# Side chains at the interface of a YbjN minibinder

The target was a YbjN domain-containing protein from Verrucomicrobiae, or possibly one domain of it: MADSELFSTVCSTFDSNGWNYAQVSGREVIRAGFEAHHTRVELHVQAFEPLAAVSVVAESAHQINDPAKRERLAELVMRVNKTLTIGNFELDWDTGQIMYRATNLFPSPQGVASIIEGLVHNAVGEMDRMAPMESIILSAEGAELAGLKVADLLQRQDLIPEVPSPESKD

The starting design was a 67-residue minibinder: MKRQRLSDKEQVLMVAMHLFHFLDKLFQNADTDEDEITVEVTLEYTDDDGEPAVETYTMTLRKRNRR

The predicted pose of the binder on its target:
Amino acid sequence: MADSELFSTVCSTFDSNGWNYAQVSGREVIRAGFEAHHTRVELHVQAFEPLAAVSVVAESAHQINDPAKRERLAELVMRVNKTLTIGNFELDWDTGQIMYRATNLFPSPQGVASIIEGLVHNAVGEMDRMAPMESIILSAEGAELAGLKVADLLQRQDLIPEVPSPESKD
Amino acid sequence: MKRQRLSDKEQVLMVAMHLFHFLDKLFQNADTDEDEITVEVTLEYTDDDGEPAVETYTMTLRKRNRR
Repeated sequence: MADSELFSTVCSTFDSNGWNYAQVSGREVIRAGFEAHHTRVELHVQAFEPLAAVSVVAESAHQINDPAKRERLAELVMRVNKTLTIGNFELDWDTGQIMYRATNLFPSPQGVASIIEGLVHNAVGEMDRMAPMESIILSAEGAELAGLKVADLLQRQDLIPEVPSPESKD
Repeated sequence: MKRQRLSDKEQVLMVAMHLFHFLDKLFQNADTDEDEITVEVTLEYTDDDGEPAVETYTMTLRKRNRR
């Protein structure tokens, strides 16, 4: 039948921001992609109408089948999670894929557009922060990988993105 | 399809959050008796209209357990 009031708010939030998206047919789910500083962030937003909840999930483009790299990615995920205020990263143990998830429960069935905007902002920003650290692990081999101090990645000043400028836009 | 980006203000907020993560790590490693500090970050940028813009963000960083 018709989409829920909550899902309608998700879609109108994207519309109001001029954000392009595509609905997953037959589901209260939309997909979108955002160009960030380090990476393009692919995400989906799902409305769970019976729970009055909205979830934003961003997915890394990378999957691996190297157990040593997966272990280092798991350490990275756990260390980054300790720094987060909103949402958390997940690691699919079988594919090595990193995902970010943030969910909000609303007191009303229509939800709140500004909160949904905030979930999207956090998903894009946190996945973009994760990306260069993930890339460093994925590029390391052998002794370099074994000796990598994952905690030091969180202290790399050179990974902090610069504020936007006309030159930084496409 | 088309490249879409968060607004400049939203991107600046994310830069501020990255800076706070970095500063938090420095504070945790600092040799100080302070249990917490308040940090203010002011970021200047050029907005979409080509006009100067300023955002100021404040966060309190708290020492975690020492061992």

Every structure and binding outcome described here was computed rather than measured.

In the starting model, the binder's N-terminal loop lay against a target strand carrying Gly33, Phe34 and Glu35. Its first helix ran between the target's helical surface from His121 to Arg129 and a mostly looped stretch from Gln155 to Pro164. Each trial altered the working design, meaning the best-ranked variant so far, and was compared with it.

## The helix's far end and the binder's loops

Trial 1 made the substitution F22N, which on its own was predicted to strongly disfavor binding. The binder's Phe22 had rested against the target's Gln155, Gln157 and Ile160, whereas the Asn22 variant could not be placed reliably. A small amide probably could not replace the ring's broad packing surface.

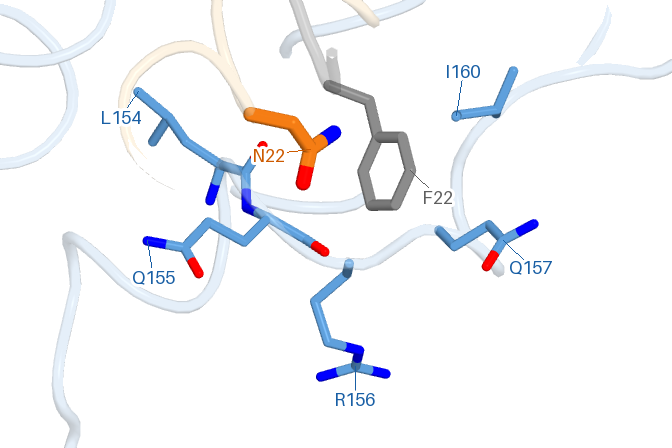
F22N, overlaid on the earlier pose near target Gln155, Gln157 and Ile160, with the old side chain gray, the new one orange and target residues blue. Here and below, any dashes link polar atoms that lie close in one sampled model; the text goes by what most predictions agree on, which may be fewer bonds.

Trial 2 examined R3H, and predicted binding was enhanced. The binder's Arg3 had leaned on target Glu35. His3 instead met the target's Gly33, Phe34, Arg40 and Glu42, hydrogen-bonding to the last, so a compact polar ring seemed to suit this strand surface. The variant became the working design.

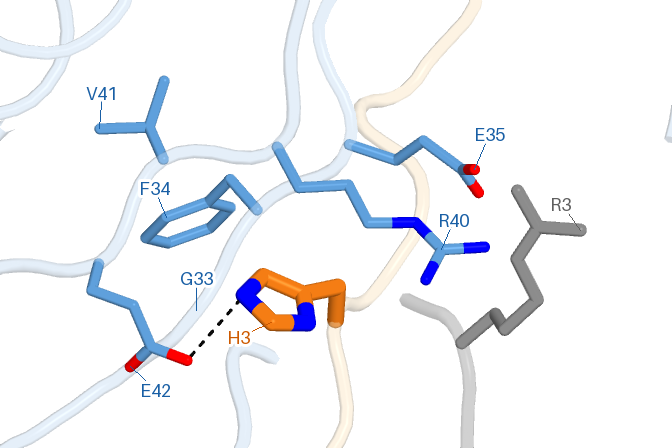
R3H, with the old binder overlaid on the new pose, beside target Phe34, Glu35, Arg40 and Glu42.

For H21Q, in trial 3, the predicted outcome was a large loss of affinity. The binder's His21 had touched target Thr83 and Arg129 and hydrogen-bonded to Glu126, but Gln21 left no trustworthy model of the complex. Since glutamine can also form hydrogen bonds, the ring's shape may have mattered.

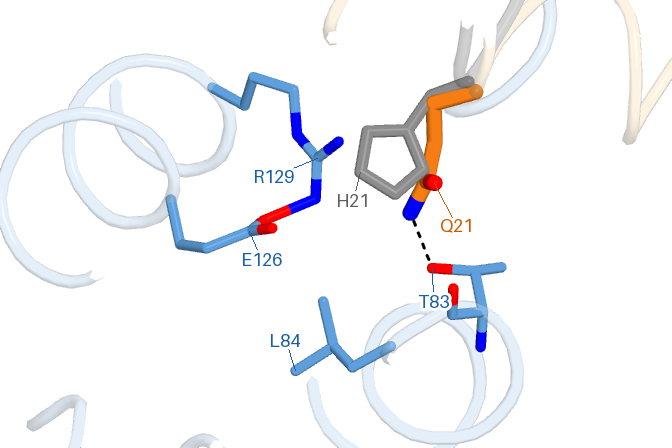
H21Q among target Thr83, Leu84, Glu126 and Arg129.

The D48Y variant of trial 4, modelled with the target, seemed about the same as a binder. The salt bridge from binder Asp48 to target Lys169 gave way to a glancing tyrosine contact, suggesting that this charge pair contributed little. Asp48 was kept.

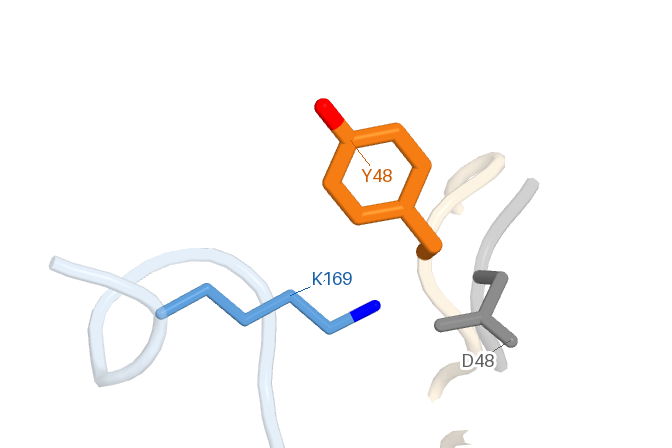
D48Y beside target Lys169.

## Along the helix face

Taken alone in trial 5, M14I appeared to strongly favor binding in the model. The binder's Met14 had contacted target His37, His121 and Val124. Ile14 gave up His121 but added Gly125 and Asp128, and binder His18 gained a hydrogen bond to that aspartate. The shorter, branched hydrophobe probably fitted the target helix more snugly, and it joined the working design.

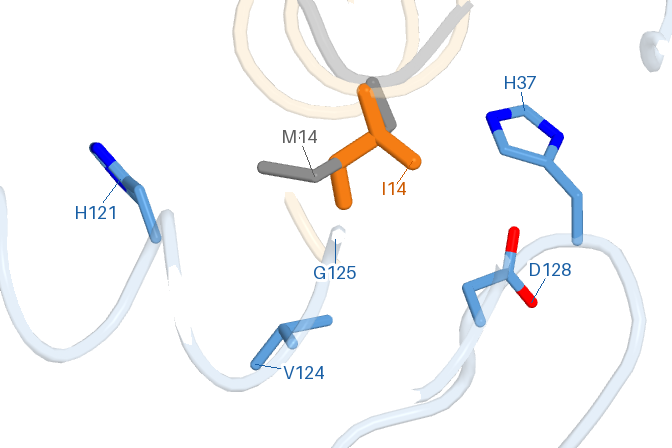
M14I among target His37, His121, Val124, Gly125 and Asp128.

Trial 6 examined V15A, and predicted binding was greatly diminished. The binder's Val15 had reached target His37, Pro161 and Val163, while Ala15 fell short of Val163, and neighboring helix residues also lost contacts. Removing two methyl groups likely left this nonpolar spot underfilled.

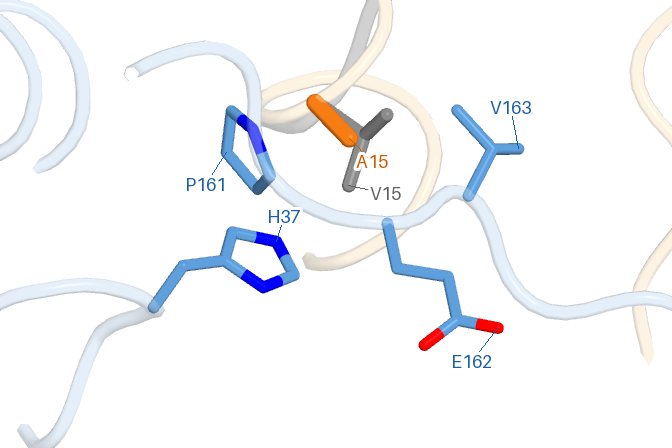
V15A near target His37, Pro161 and Val163.

For F22Y, in trial 7, the prediction was essentially no change in affinity. The binder's Tyr22 preserved the ring's packing, added target Arg156 and hydrogen-bonded to Gln157. A new hydrogen bond often only repays the cost of displacing water, which may have happened here. The working design kept Phe22.

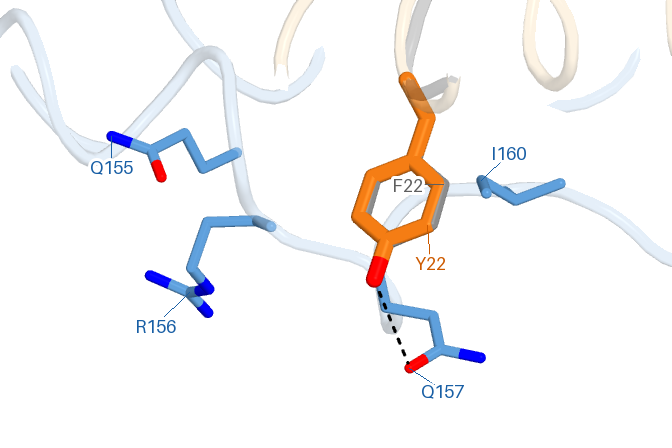
F22Y against target Gln155, Arg156, Gln157 and Ile160.

The H21E variant of trial 8 was modelled as a weaker binder. Its Glu21 formed a hydrogen bond to target Thr83 and a salt bridge with Arg129, but put a negative charge beside Glu126, formerly the histidine's hydrogen-bond partner. That repulsion, along with the missing ring, plausibly outweighed the gains.

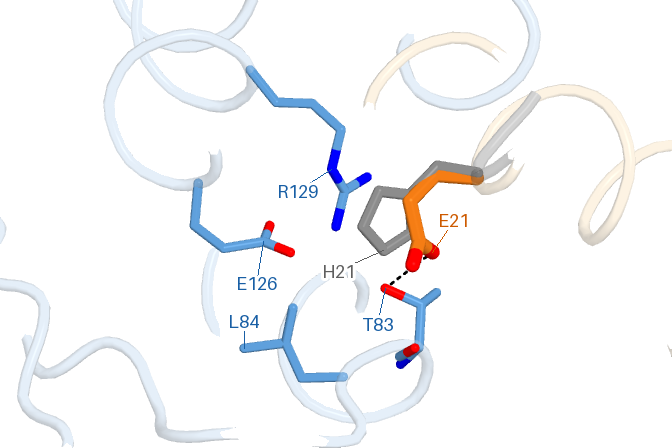
H21E among target Thr83, Glu126 and Arg129.

Taken together in trial 9, I14V, K25M and D48N were predicted to be roughly binding-neutral. The binder's Val14 retained isoleucine's contacts except target Val124, Met25 touched target Leu154 as well as Gln155, and Asn48 replaced the salt bridge to target Lys169 with a hydrogen bond. Valine thus seemed tolerable, although opposing effects could have cancelled. None was carried forward.

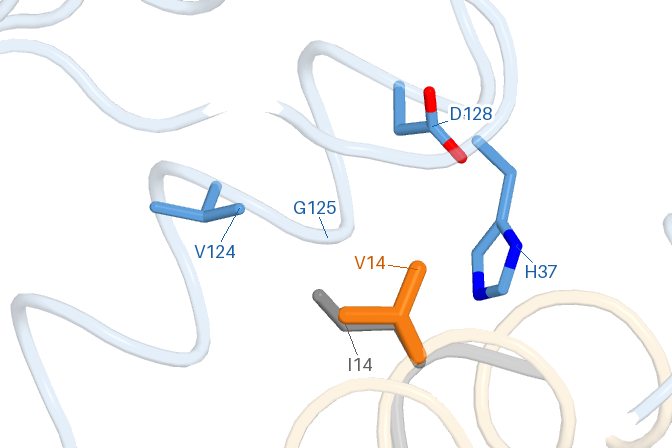
I14V near target His37, Val124, Gly125 and Asp128.

## The N-terminal loop and its neighbors

Trial 10 examined H3D, E10K and Q11R together, and predicted binding fell sharply. The binder's Asp3 exchanged histidine's strand contacts for a salt bridge with target Arg40, while sitting near the like-charged Glu35. Binder Lys10 lacked glutamate's hydrogen bond to target His121, and Arg11 moved from target Pro164 toward Glu35 and His37. No single substitution could be assigned the blame.

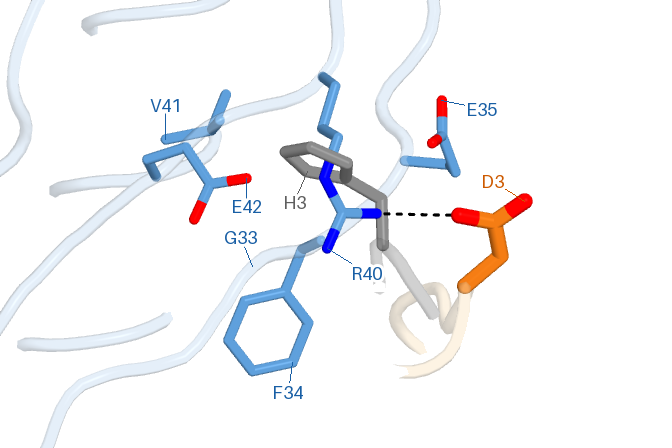
H3D beside target Glu35, Arg40 and Glu42.

For L6S, in trial 11, the predicted outcome was a steep drop in affinity. The binder's Leu6 had nestled against target Phe34, and with serine the complex had no dependable arrangement. The leucine may have served as a hydrophobic anchor for the loop.

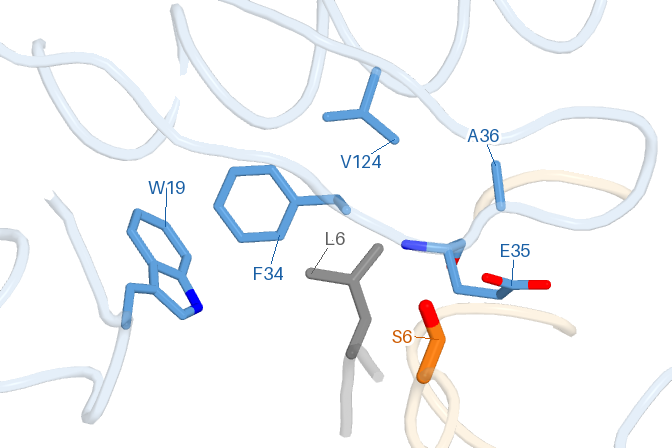
L6S, overlaid on the earlier pose, near target Trp19, Phe34 and Val124.

The trial 12 variant, carrying M1E, H3K and Y45V, was seemingly a weaker binder when modelled. Its Glu1 lost methionine's hold on target Tyr21, Ala22 and Ala32, and its Lys3 traded the histidine's contacts for target Glu35. Binder Val45 only grazed target Val163, where tyrosine had covered both Val163 and Pro164. Any of these losses could have contributed.

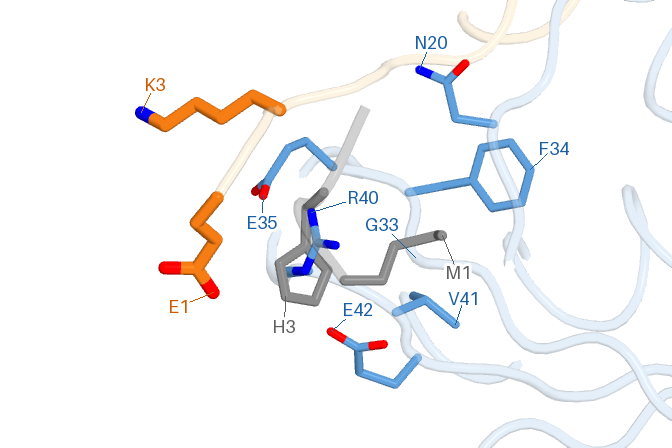
H3K and M1E near target Asn20, Phe34, Glu35 and Glu42.

## The helix's center and flanks

On its own in trial 13, V15M was predicted to heavily disfavor binding. The binder's Met15 still touched target Pro161 and Val163 but lost His37, and binder Ile14 slipped off target Asp128. Alongside the alanine result, this suggested a space closely matched to valine.

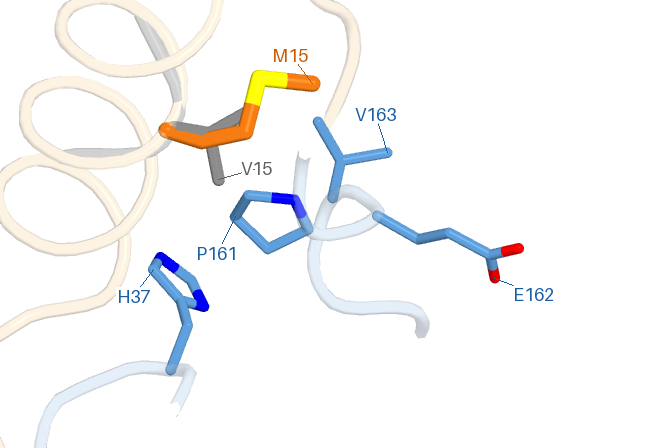
V15M among target His37, Pro161 and Val163.

Trial 14 examined I14T, and computed binding was much diminished. The binder's Thr14 kept target His37 but lost Val124, Gly125 and Asp128. Threonine is branched like valine and similar in size, so its polar hydroxyl was the likely problem.

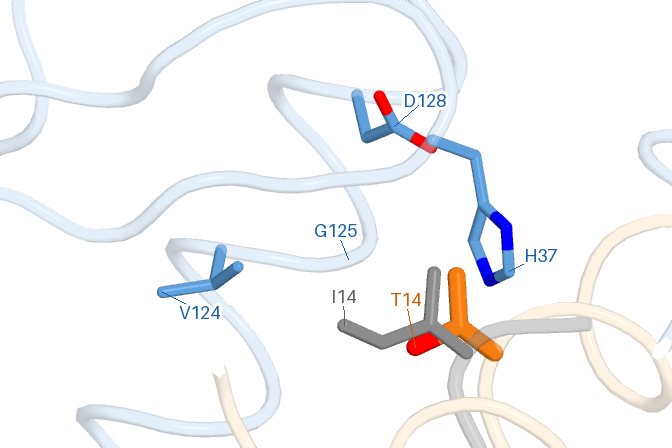
I14T beside target His37, Val124, Gly125 and Asp128.

For D8A, F22Y and K25E, combined in trial 15, the predicted outcome was a gain of affinity. The binder's Ala8 gave up a salt bridge with target Lys169 and only brushed Pro164. Binder Tyr22 again hydrogen-bonded to target Gln157, and position 25 shifted from target Gln155 to Leu154. Because F22Y alone had been neutral, the gain probably needed at least one of the others, though the contacts did not explain it. All three entered the working design.

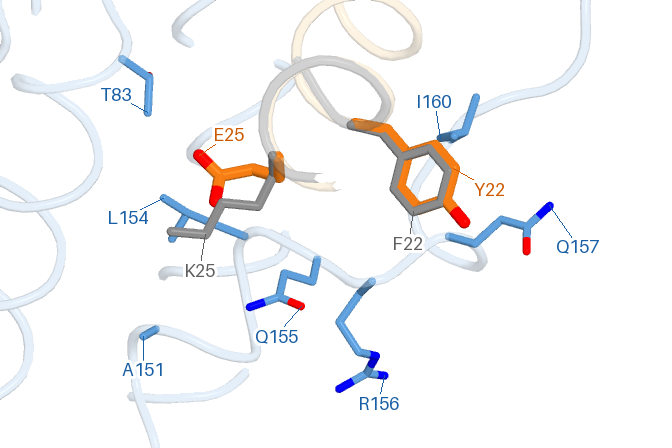
F22Y and K25E near target Leu154, Gln155, Gln157 and Ile160.

The trial 16 variant, with E10H, L13F and V15M, was modelled as a far weaker binder. Its His10 and Phe13 maintained their predecessors' contacts with target His121, while its Met15 again lost target His37. V15M had been damaging alone and could account for the result, leaving the other two substitutions unresolved.

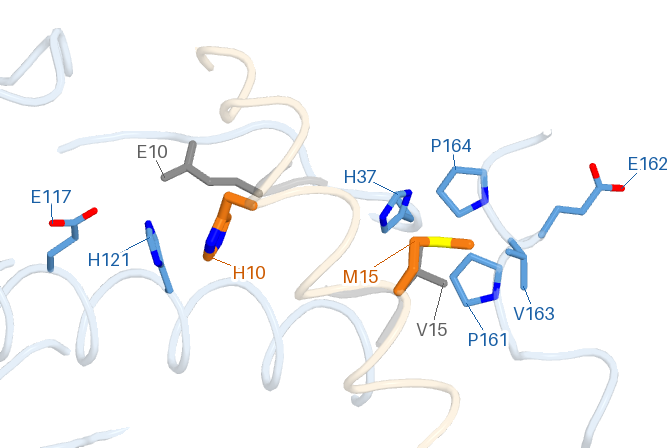
V15M and E10H near target His37, His121, Pro161 and Val163.

## The whole interface

The best design came from trial 15 and carried R3H, D8A, M14I, F22Y and K25E: MKHQRLSAKEQVLIVAMHLFHYLDELFQNADTDEDEITVEVTLEYTDDDGEPAVETYTMTLRKRNRR

Its predicted binding was far better than the starting design's, and its interface was modelled with confidence.

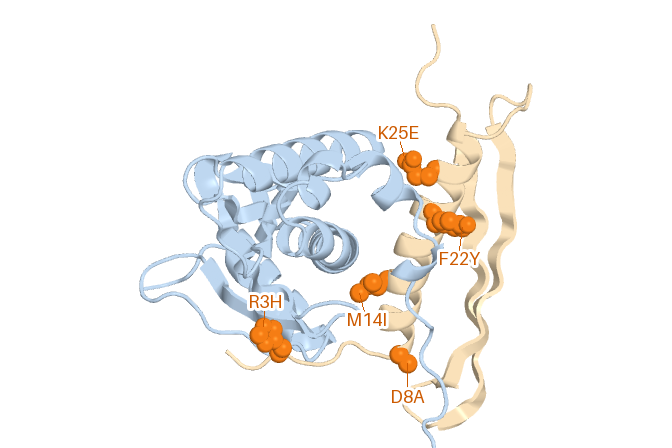
The final complex, with the target pale blue, the binder pale orange and side chains that differ from the start as orange spheres.

In the binder's N-terminal loop, the predictions favored histidine at position 3, against the target's strands, and hydrophobic leucine at 6, on target Phe34. At the helix's center they favored branched nonpolar side chains: isoleucine, or perhaps valine, at 14, and valine at 15. Farther along they favored histidine at 21, paired with target Glu126, and an aromatic ring at 22, over target Ile160.

They argued against small polar residues at binder positions 6, 14 and 22, a shorter or longer side chain at 15, and glutamine or glutamate at 21. Salt bridges to target Lys169 looked dispensable, and new ones did not rescue variants that placed an acid beside a target glutamate. On this surface, the predictions favored well-fitted packing over extra charge pairs.